# Fitting a nanobody to a fimbrial protein from Enterobacter agglomerans

How does a binder grip a surface made mostly of loops, with almost no charge? This site on an Enterobacter agglomerans fimbrial protein mixes prolines and valines with side-chain amides and exposed backbone. A binder must cover the nonpolar parts while offering partners to the polar groups it takes away from water.

Target sequence: MSVKNIPIYSKRTTVVILALSTFAVQPGVHAEQKGDERLVEFHGTLRKKPCHVAGGQDINVQFGNIGINRVDGQRYVKPVPYTLTCDEVNKAWSLGLSIKGIPAGFESTALKTSVAGLGIRILQNGKPLQINAVIPVNYQNPPVLQAVPVREEGTVLSEQDFSLTATLVAAYQ

Starting nanobody: QVQLQESGGGLVQAGGSLRLSCAASGSISSGYMMTWYRQAPGKQREWVATMNSSGRTQYASSVEGRFTLSRDNAKNTVYLQMNSLKPEDTAVYYCNLVQNGREYWGQGTQVTVSS

This is the structural model for those sequences.
């Protein structure tokens, strides 16, 4: 049996199928095994090692009490307290940073909150950042990220708590 | 396992200057974020200024042009130079450090600006 002539599928794909491990496995998809041949396949995936945001910890930004009539996209700015750790760094690699979430319908640079007409605008070095867009960053000089409440024009806000979630992703492109 | 100590607060006349220091002890990561907050009596704590480990800064609009962050990496110390102080700047000033997903706070230093 020659190892060089036998392709093998990715181990990660196989693991994913097993991890489905749904109680509702789909036997019909896999029932076509013909078992008479003995193929040995070798597969692999070359990949860059991952980057981690905030050491793998959740990032919490608390605005506290904000004045309903003072929400103007400029007041109540808070830093997004993140850090980056990349397992492997190479100047030739393009590192991307993105904030993933649901954009506010009235502003694509703001995350949607639990409150209609209230969004949280994300700033990269003081400038609005498109939600879900990947920006190139320098690992040795990461941007300062900030969050600021913004109101849709014409919206009347009422006293209430608000919340939202988003995912900050750092990855090589 | 990081301790933060603010210093340099005090009483100053309007238009005067102070320099606050935030000295960090313990293990400081190469990736960190240092932030000054302030809290006036009866008010919520508010953001003042932020510096990350690469030296990028951002300032609250109320202090931009008057306050300047700087640092001395050999001393693990960040400074807030506060110029043209106003009575509205009267507060307890706190430094905050974020590294490795952890947040650390100092005890605060009082700044009082008299008119």
């Amino acid at each position: 049996m020659s190892v060089k002539n036998i392709p093998i599928y990715s181990k990660r794909t196989t693991v994913v199928i097993l991890a489905l491990s749904t109680f509702a496995v789909q036997p019909g998809v896999h029932a076509e095994q013909k078992g008479d041949e003995r193929l040995v396949e070798f597969h692999g995936t070359l990949r860059k090692k991952p980057c981690h945001v905030a050491g793998g910890q959740d990032i919490n930004v608390q605005f506290g009490n904000i004045g309903i009539n003072r929400v103007d996209g400029q007041r109540y700015v808070k830093p997004v307290p993140y850090t980056l750790t990349c397992d492997e760094v190479n100047k030739a690699w393009s590192l991307g940073l993105s904030i993933k979430g649901i954009p506010a319908g009235f502003e694509s640079t703001a995350l949607k909150t639990s409150v209609a007409g209230l969004g949280i605008r994300i700033l990269q070095n003081g400038k609005p950042l498109q939600i879900n867009a990947v920006i190139p960053v320098n690992y040795q000089n990461p941007p300062v990220l900030q969050a600021v409440p913004v109101r849709e024009e014409g919206t009347v806000l009422s006293e209430q708590d608000f919340s939202l979630t988003a995912t900050l992703v750092a990855a090589y492109q | 396992q990081v301790q933060l100590q603010e210093s340099g607060g005090g009483l100053v006349q309007a238009g005067g200057s102070l320099r606050l220091s935030c000295a960090a002890s313990g293990s400081i990561s190469s990736g960190y974020m240092m932030t000054w907050y302030r809290q006036a009596p009866g008010k919520q704590r508010e953001w003042v200024a932020t510096m990350n480990s690469s030296g990028r800064t951002q300032y609250a609009s109320s202090v931009e042009g008057r306050f300047t962050l700087s640092r001395d990496n050999a001393k693990n110390t960040v400074y807030l130079q506060m110029n043209s102080l106003k009575p509205e700047d009267t507060a307890v000033y706190y430094c905050n450090l974020v590294q490795n997903g952890r947040e650390y706070w100092g005890q605060g230093t009082q700044v009082t600006v008299s008119s």

Residues are numbered sequentially along each chain, not by an antibody scheme. All structures and binding effects here are computed, and only experiments could confirm them.

At the start, the nanobody's M33, W47 and V98 cover the target stretch from V77 to P81. Its CDR2 loop meets target N125 and N141 through V144, and framework Q44 hydrogen-bonds to the backbone of target N65. Each mutant is built from, and compared with, the best design so far, called the parent.

## 1. R56->I

R56, in CDR2, lies against target N125 and P143 and hydrogen-bonds to N141 and the backbone of P142. With isoleucine here, the nanobody is predicted to bind far worse, and the edit is dropped.

No reliable pose emerges. Isoleucine's side chain cannot form hydrogen bonds, so it probably leaves both polar partners unsatisfied.

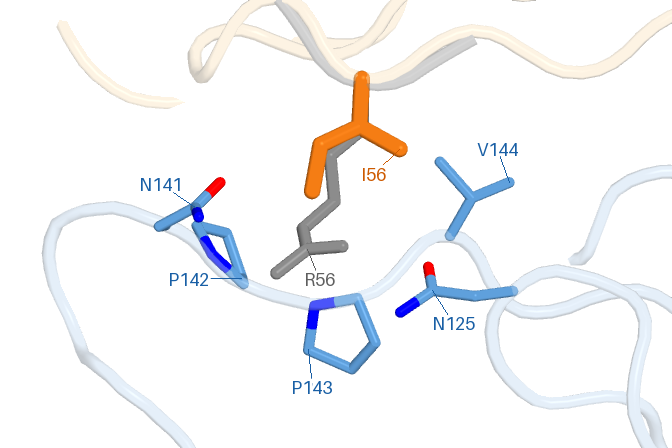
R56->I is laid onto the parent's pose near target N125 and N141 through V144, with the old side chain gray, the new one orange and the target blue. These views use one predicted model apiece and draw its polar contacts as dashes; the description keeps to bonds found in a majority of the models.

## 2. G31->Y and Q99->S

G31, in CDR1, grazes target T83, while Q99, in CDR3, has no lasting contact. Predicted binding is essentially unchanged, so the parent stays.

Y31 still only grazes T83, and S99 finds no partner. A large ring apparently adds little if it does not settle against the target.

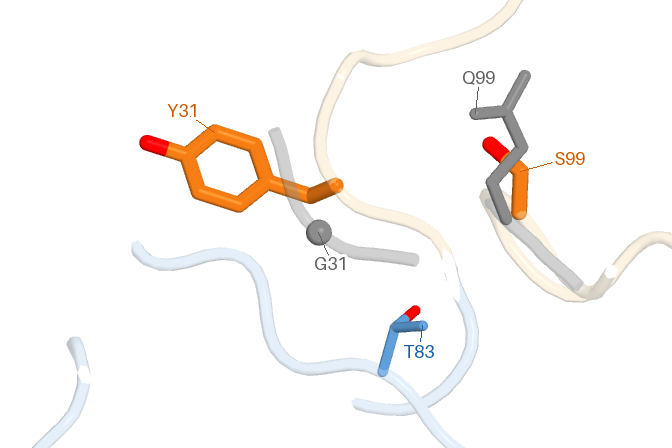
G31->Y and Q99->S are shown with target T83.

## 3. S54->D

S54, in CDR2, rests against target N141 and hydrogen-bonds to it. The result is a large predicted loss, and serine is retained.

The mutant cannot be placed with confidence. Serine can donate a hydrogen bond, whereas charged aspartate only accepts, and removing its water is costly. Either difference could matter at this uncharged loop.

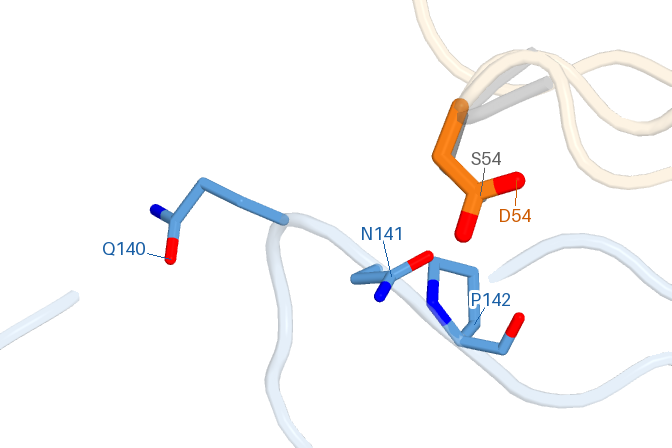
S54->D is laid onto the parent's pose beside target Q140, N141 and P142.

## 4. T35->L

T35, in CDR1, makes only slight contact with target P79. Leucine is predicted to be damaging and is not kept.

The modelled complex becomes uncertain, which so light a contact does not explain. The larger side chain may crowd its neighbors on the nanobody's binding face.

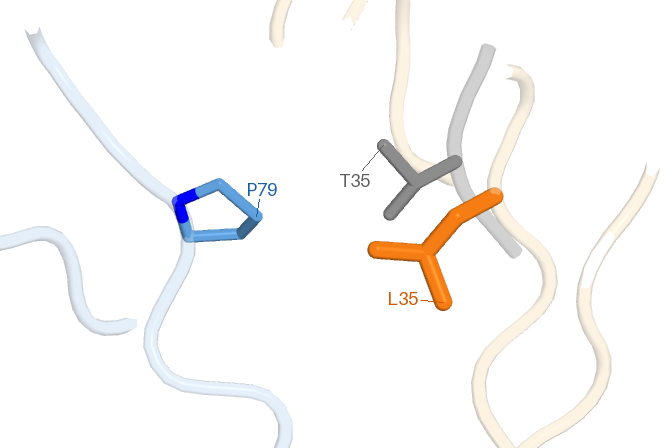
T35->L is shown beside target P79.

## 5. Q58->K

Q58, in CDR2, hydrogen-bonds to the backbone of target N125 and lies against N125, V144 and Q146. This mutant is predicted to bind much worse and is set aside.

It has no dependable pose. Lysine replaces a flat, neutral amide with a charge that none of these target residues can balance, a likely source of the penalty.

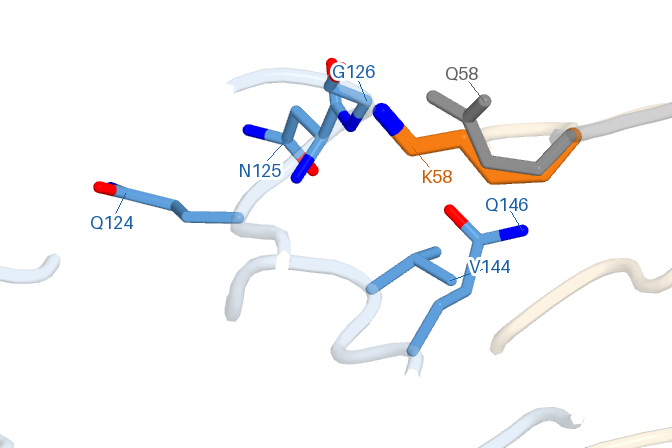
Q58->K is laid onto the parent's pose among target Q124, N125, G126, V144 and Q146.

## 6. N52->Q

N52, in CDR2, hydrogen-bonds to the backbone of target P142 and touches V144. A large predicted loss follows, so asparagine stays.

Again the pose is unresolved. Glutamine carries the same amide one carbon farther out, which suggests that reach matters here. A backbone partner has little freedom to move and meet a longer side chain.

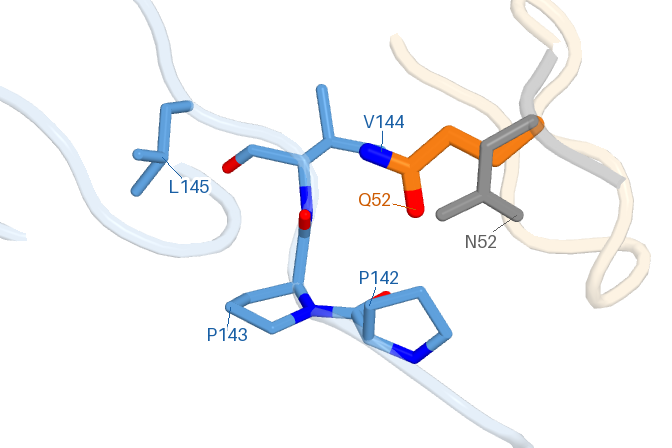
N52->Q is laid onto the parent's pose beside target P142 through L145.

## 7. R56->N and E103->Q

R56 bonds to target N141 and the P142 backbone while contacting N125 and P143. E103, in CDR3, has no steady partner. Together the edits are predicted to be advantageous, and this mutant becomes the parent.

N56 keeps both hydrogen bonds but gives up the close contact with N125 and P143, while Q103 brushes target P81. Alongside the isoleucine result, this suggests that position 56 needs hydrogen bonding more than bulk. Both edits also remove a charge, and neither can be credited alone.

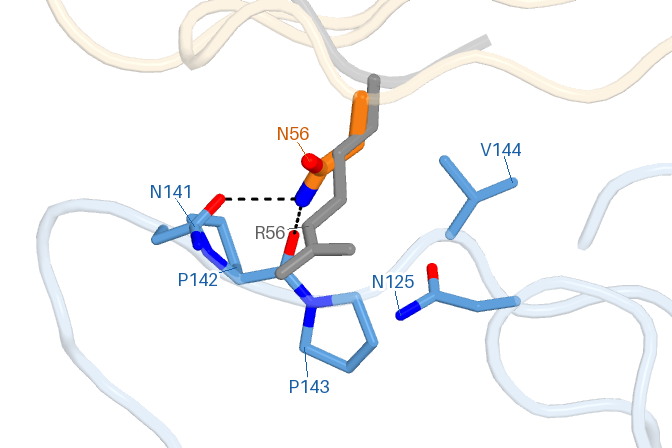
R56->N is shown with target N125 and N141 through V144.

## 8. G101->A

G101, in CDR3, skims target A54, G55 and Q57. Alanine brings a predicted loss and is discarded.

A101 sits against target Q57, and the nanobody's S54 regains close contact with target N141, so the contacts do not account for the result. Perhaps the methyl restricts the loop's backbone without giving enough in return.

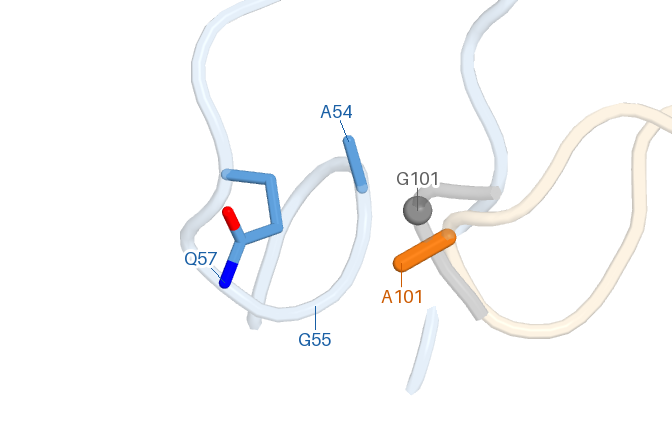
G101->A is shown near target A54, G55 and Q57.

## 9. N52->Y

In this parent, N52 still hydrogen-bonds to the backbone of target P142. Tyrosine is predicted to be severely damaging, and the parent is unchanged.

No convincing pose is found. Both replacements tried here are longer than asparagine, so the position probably has room only for a short polar side chain.

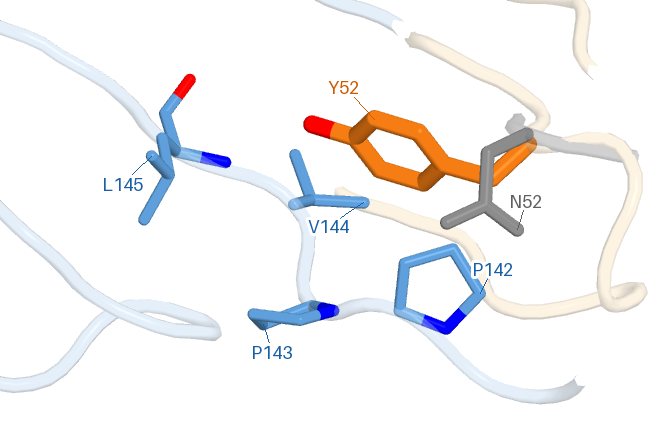
N52->Y is laid onto the parent's pose beside target P142 through L145.

## 10. G31->P

G31 has only its glancing contact with target T83. Proline gives a large predicted gain and joins N56 and Q103 in the new parent.

P31 now fits snugly against T83, something the earlier tyrosine does not achieve. Its ring also restricts the backbone, and may hold CDR1 in a useful shape.

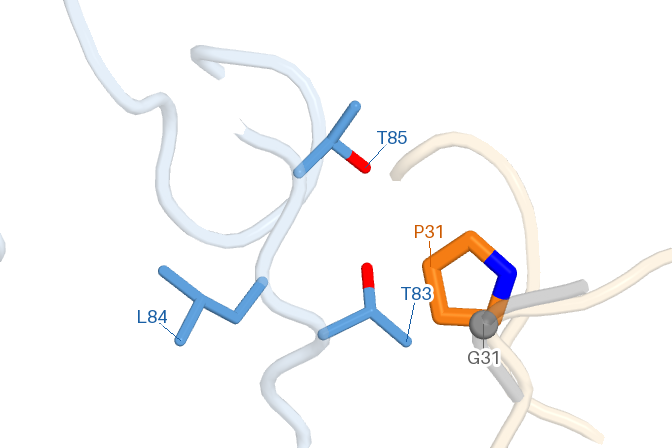
G31->P is shown beside target T83, L84 and T85.

## 11. V98->F and G101->N

Both positions are in CDR3, where V98 rests on target P81 and G101 lightly touches target A54 and Q57. The pair is predicted to be tolerated, with no clear change, and is not carried forward.

F98 spreads across target G55, P81, Y82 and T83, and N101 hydrogen-bonds to the G55 backbone. The nanobody's M33 trades contact with target P79 for Y82. The new interactions may merely offset that shift or the loss of glycine's flexibility, but the two edits cannot be separated.

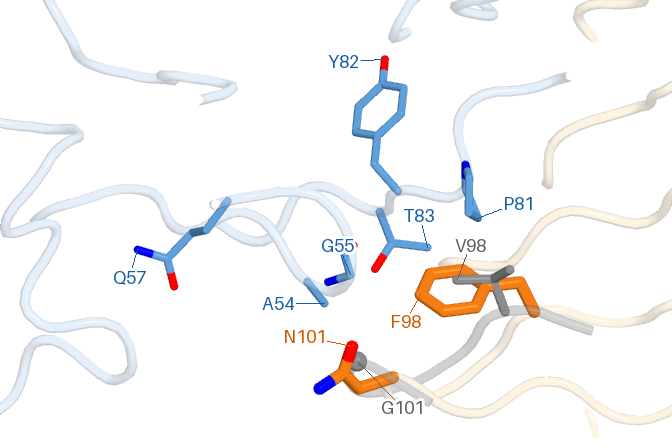
V98->F and G101->N are shown with target A54, G55, Q57 and P81 through T83.

## 12. P31->R

P31 sits against target T83. With arginine in its place, the nanobody is predicted to bind better, and this mutant takes over as parent.

R31 hydrogen-bonds to the backbones of target L84 and Y139 and lies along T85 and Y139. Its length and several donor groups probably let it bridge two stretches of the target, outweighing any rigidity lost with proline. Across the variants at this position, actual engagement seems to count for more than size.

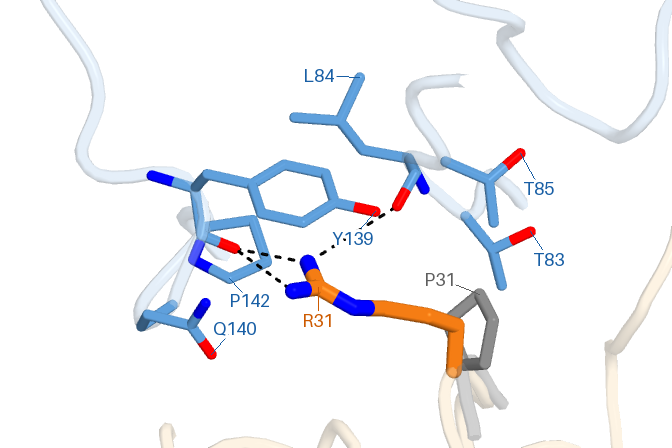
P31->R is shown with target T83, L84, T85, Y139, Q140 and P142.

## 13. Y32->H and Q99->A

Y32, in CDR1, and Q99, in CDR3, each lightly touch target T83 in this parent. The pair causes a large predicted loss, and neither edit is kept.

Neither new residue holds a steady contact, the pose shifts, and the nanobody's M33 loses target V80. The original residues may help support the loops. The earlier mutant containing Q99->S is neutral, which casts suspicion on Y32->H, but its different parent and partner edit leave the question open.

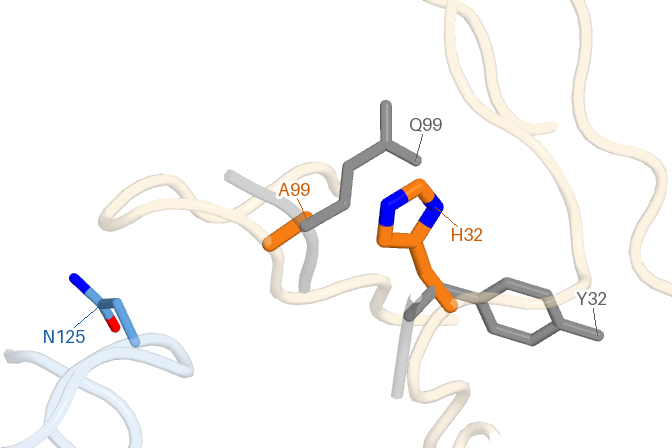
Y32->H and Q99->A are shown with target N125, with the old binder laid onto the new pose.

## 14. N56->D

N56 hydrogen-bonds to target N141 and the backbone of P142. Aspartate is predicted to bind far worse, so N56 remains.

The mutant lacks a trustworthy pose. Aspartate has nearly asparagine's shape, but is negative and cannot donate to a backbone carbonyl. A need for a donor would fit the whole series, since arginine and asparagine have one and isoleucine and aspartate do not.

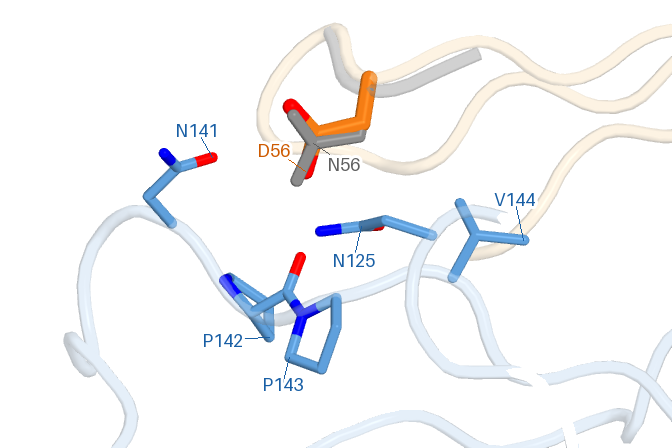
N56->D is laid onto the parent's pose near target N125 and N141 through V144.

## 15. T50->N

T50, in CDR2, makes marginal contact with target P79 and V144. The edit is predicted to be strongly damaging and is left out.

N50 touches the same residues just as lightly, but the surroundings change. The nanobody's S54 gains a hydrogen bond to the target Q140 backbone, and Q58 gains one to target Q146. Meanwhile R31 loses its bond to target L84, and M33 loses P79 and V80. A more polar group between nonpolar residues may disturb the fit by more than the new bonds repay.

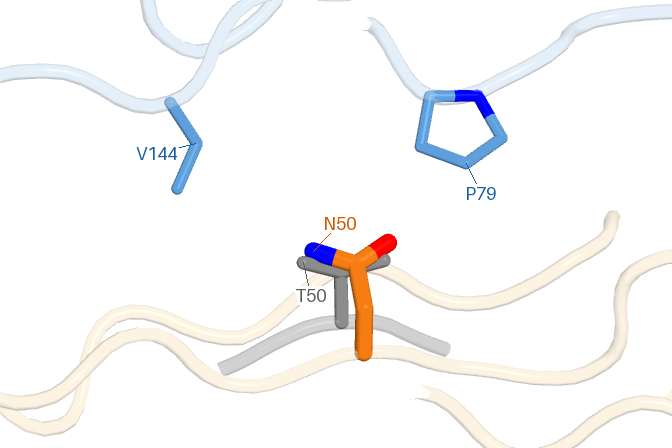
T50->N is shown with target P79 and V144.

## What the predictions favor

The best design is mutant 12, which differs from the start by G31->R, R56->N and E103->Q. It is predicted to bind far better than the starting nanobody, with a confidently modelled interface.

Final nanobody: QVQLQESGGGLVQAGGSLRLSCAASGSISSRYMMTWYRQAPGKQREWVATMNSSGNTQYASSVEGRFTLSRDNAKNTVYLQMNSLKPEDTAVYYCNLVQNGRQYWGQGTQVTVSS

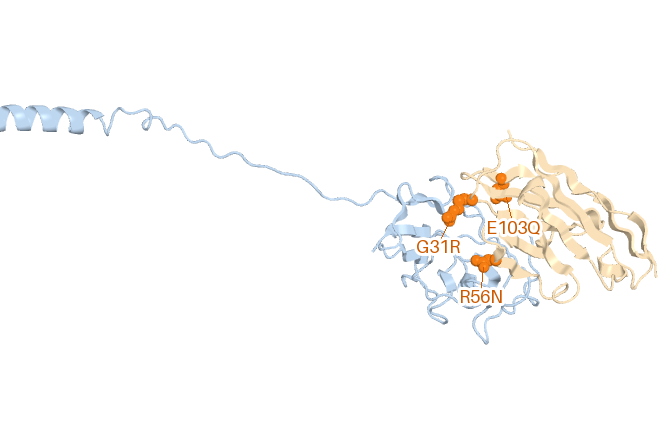
The whole final complex shows the target in pale blue and the nanobody in pale orange, with side chains that differ from the start as orange spheres.

The predictions favor precisely placed hydrogen-bond donors in CDR2. Short, neutral side chains suit N52, S54 and N56, which meet target N141 and the P142 backbone, and an amide suits Q58 at the target N125 backbone. In CDR1, position 31 does well with proline against target T83, and better with arginine reaching the L84 and Y139 backbones.

Between these polar anchors, the nanobody's M33, W47 and V98 supply nonpolar cover for target V77 and P79 through P81, while Q44 holds the target N65 backbone. M33, W47 and Q44 are never varied, so their importance is inferred from contacts alone.

The predictions argue against longer side chains at nanobody position 52, negative charge at 54 or 56, a purely nonpolar group at 56, and lysine at 58. They also favor keeping T35, T50, G101 and the Y32/Q99 pair, whose light contacts understate the predicted cost of changing them. Extra contacts appear worthwhile only when the existing fit survives.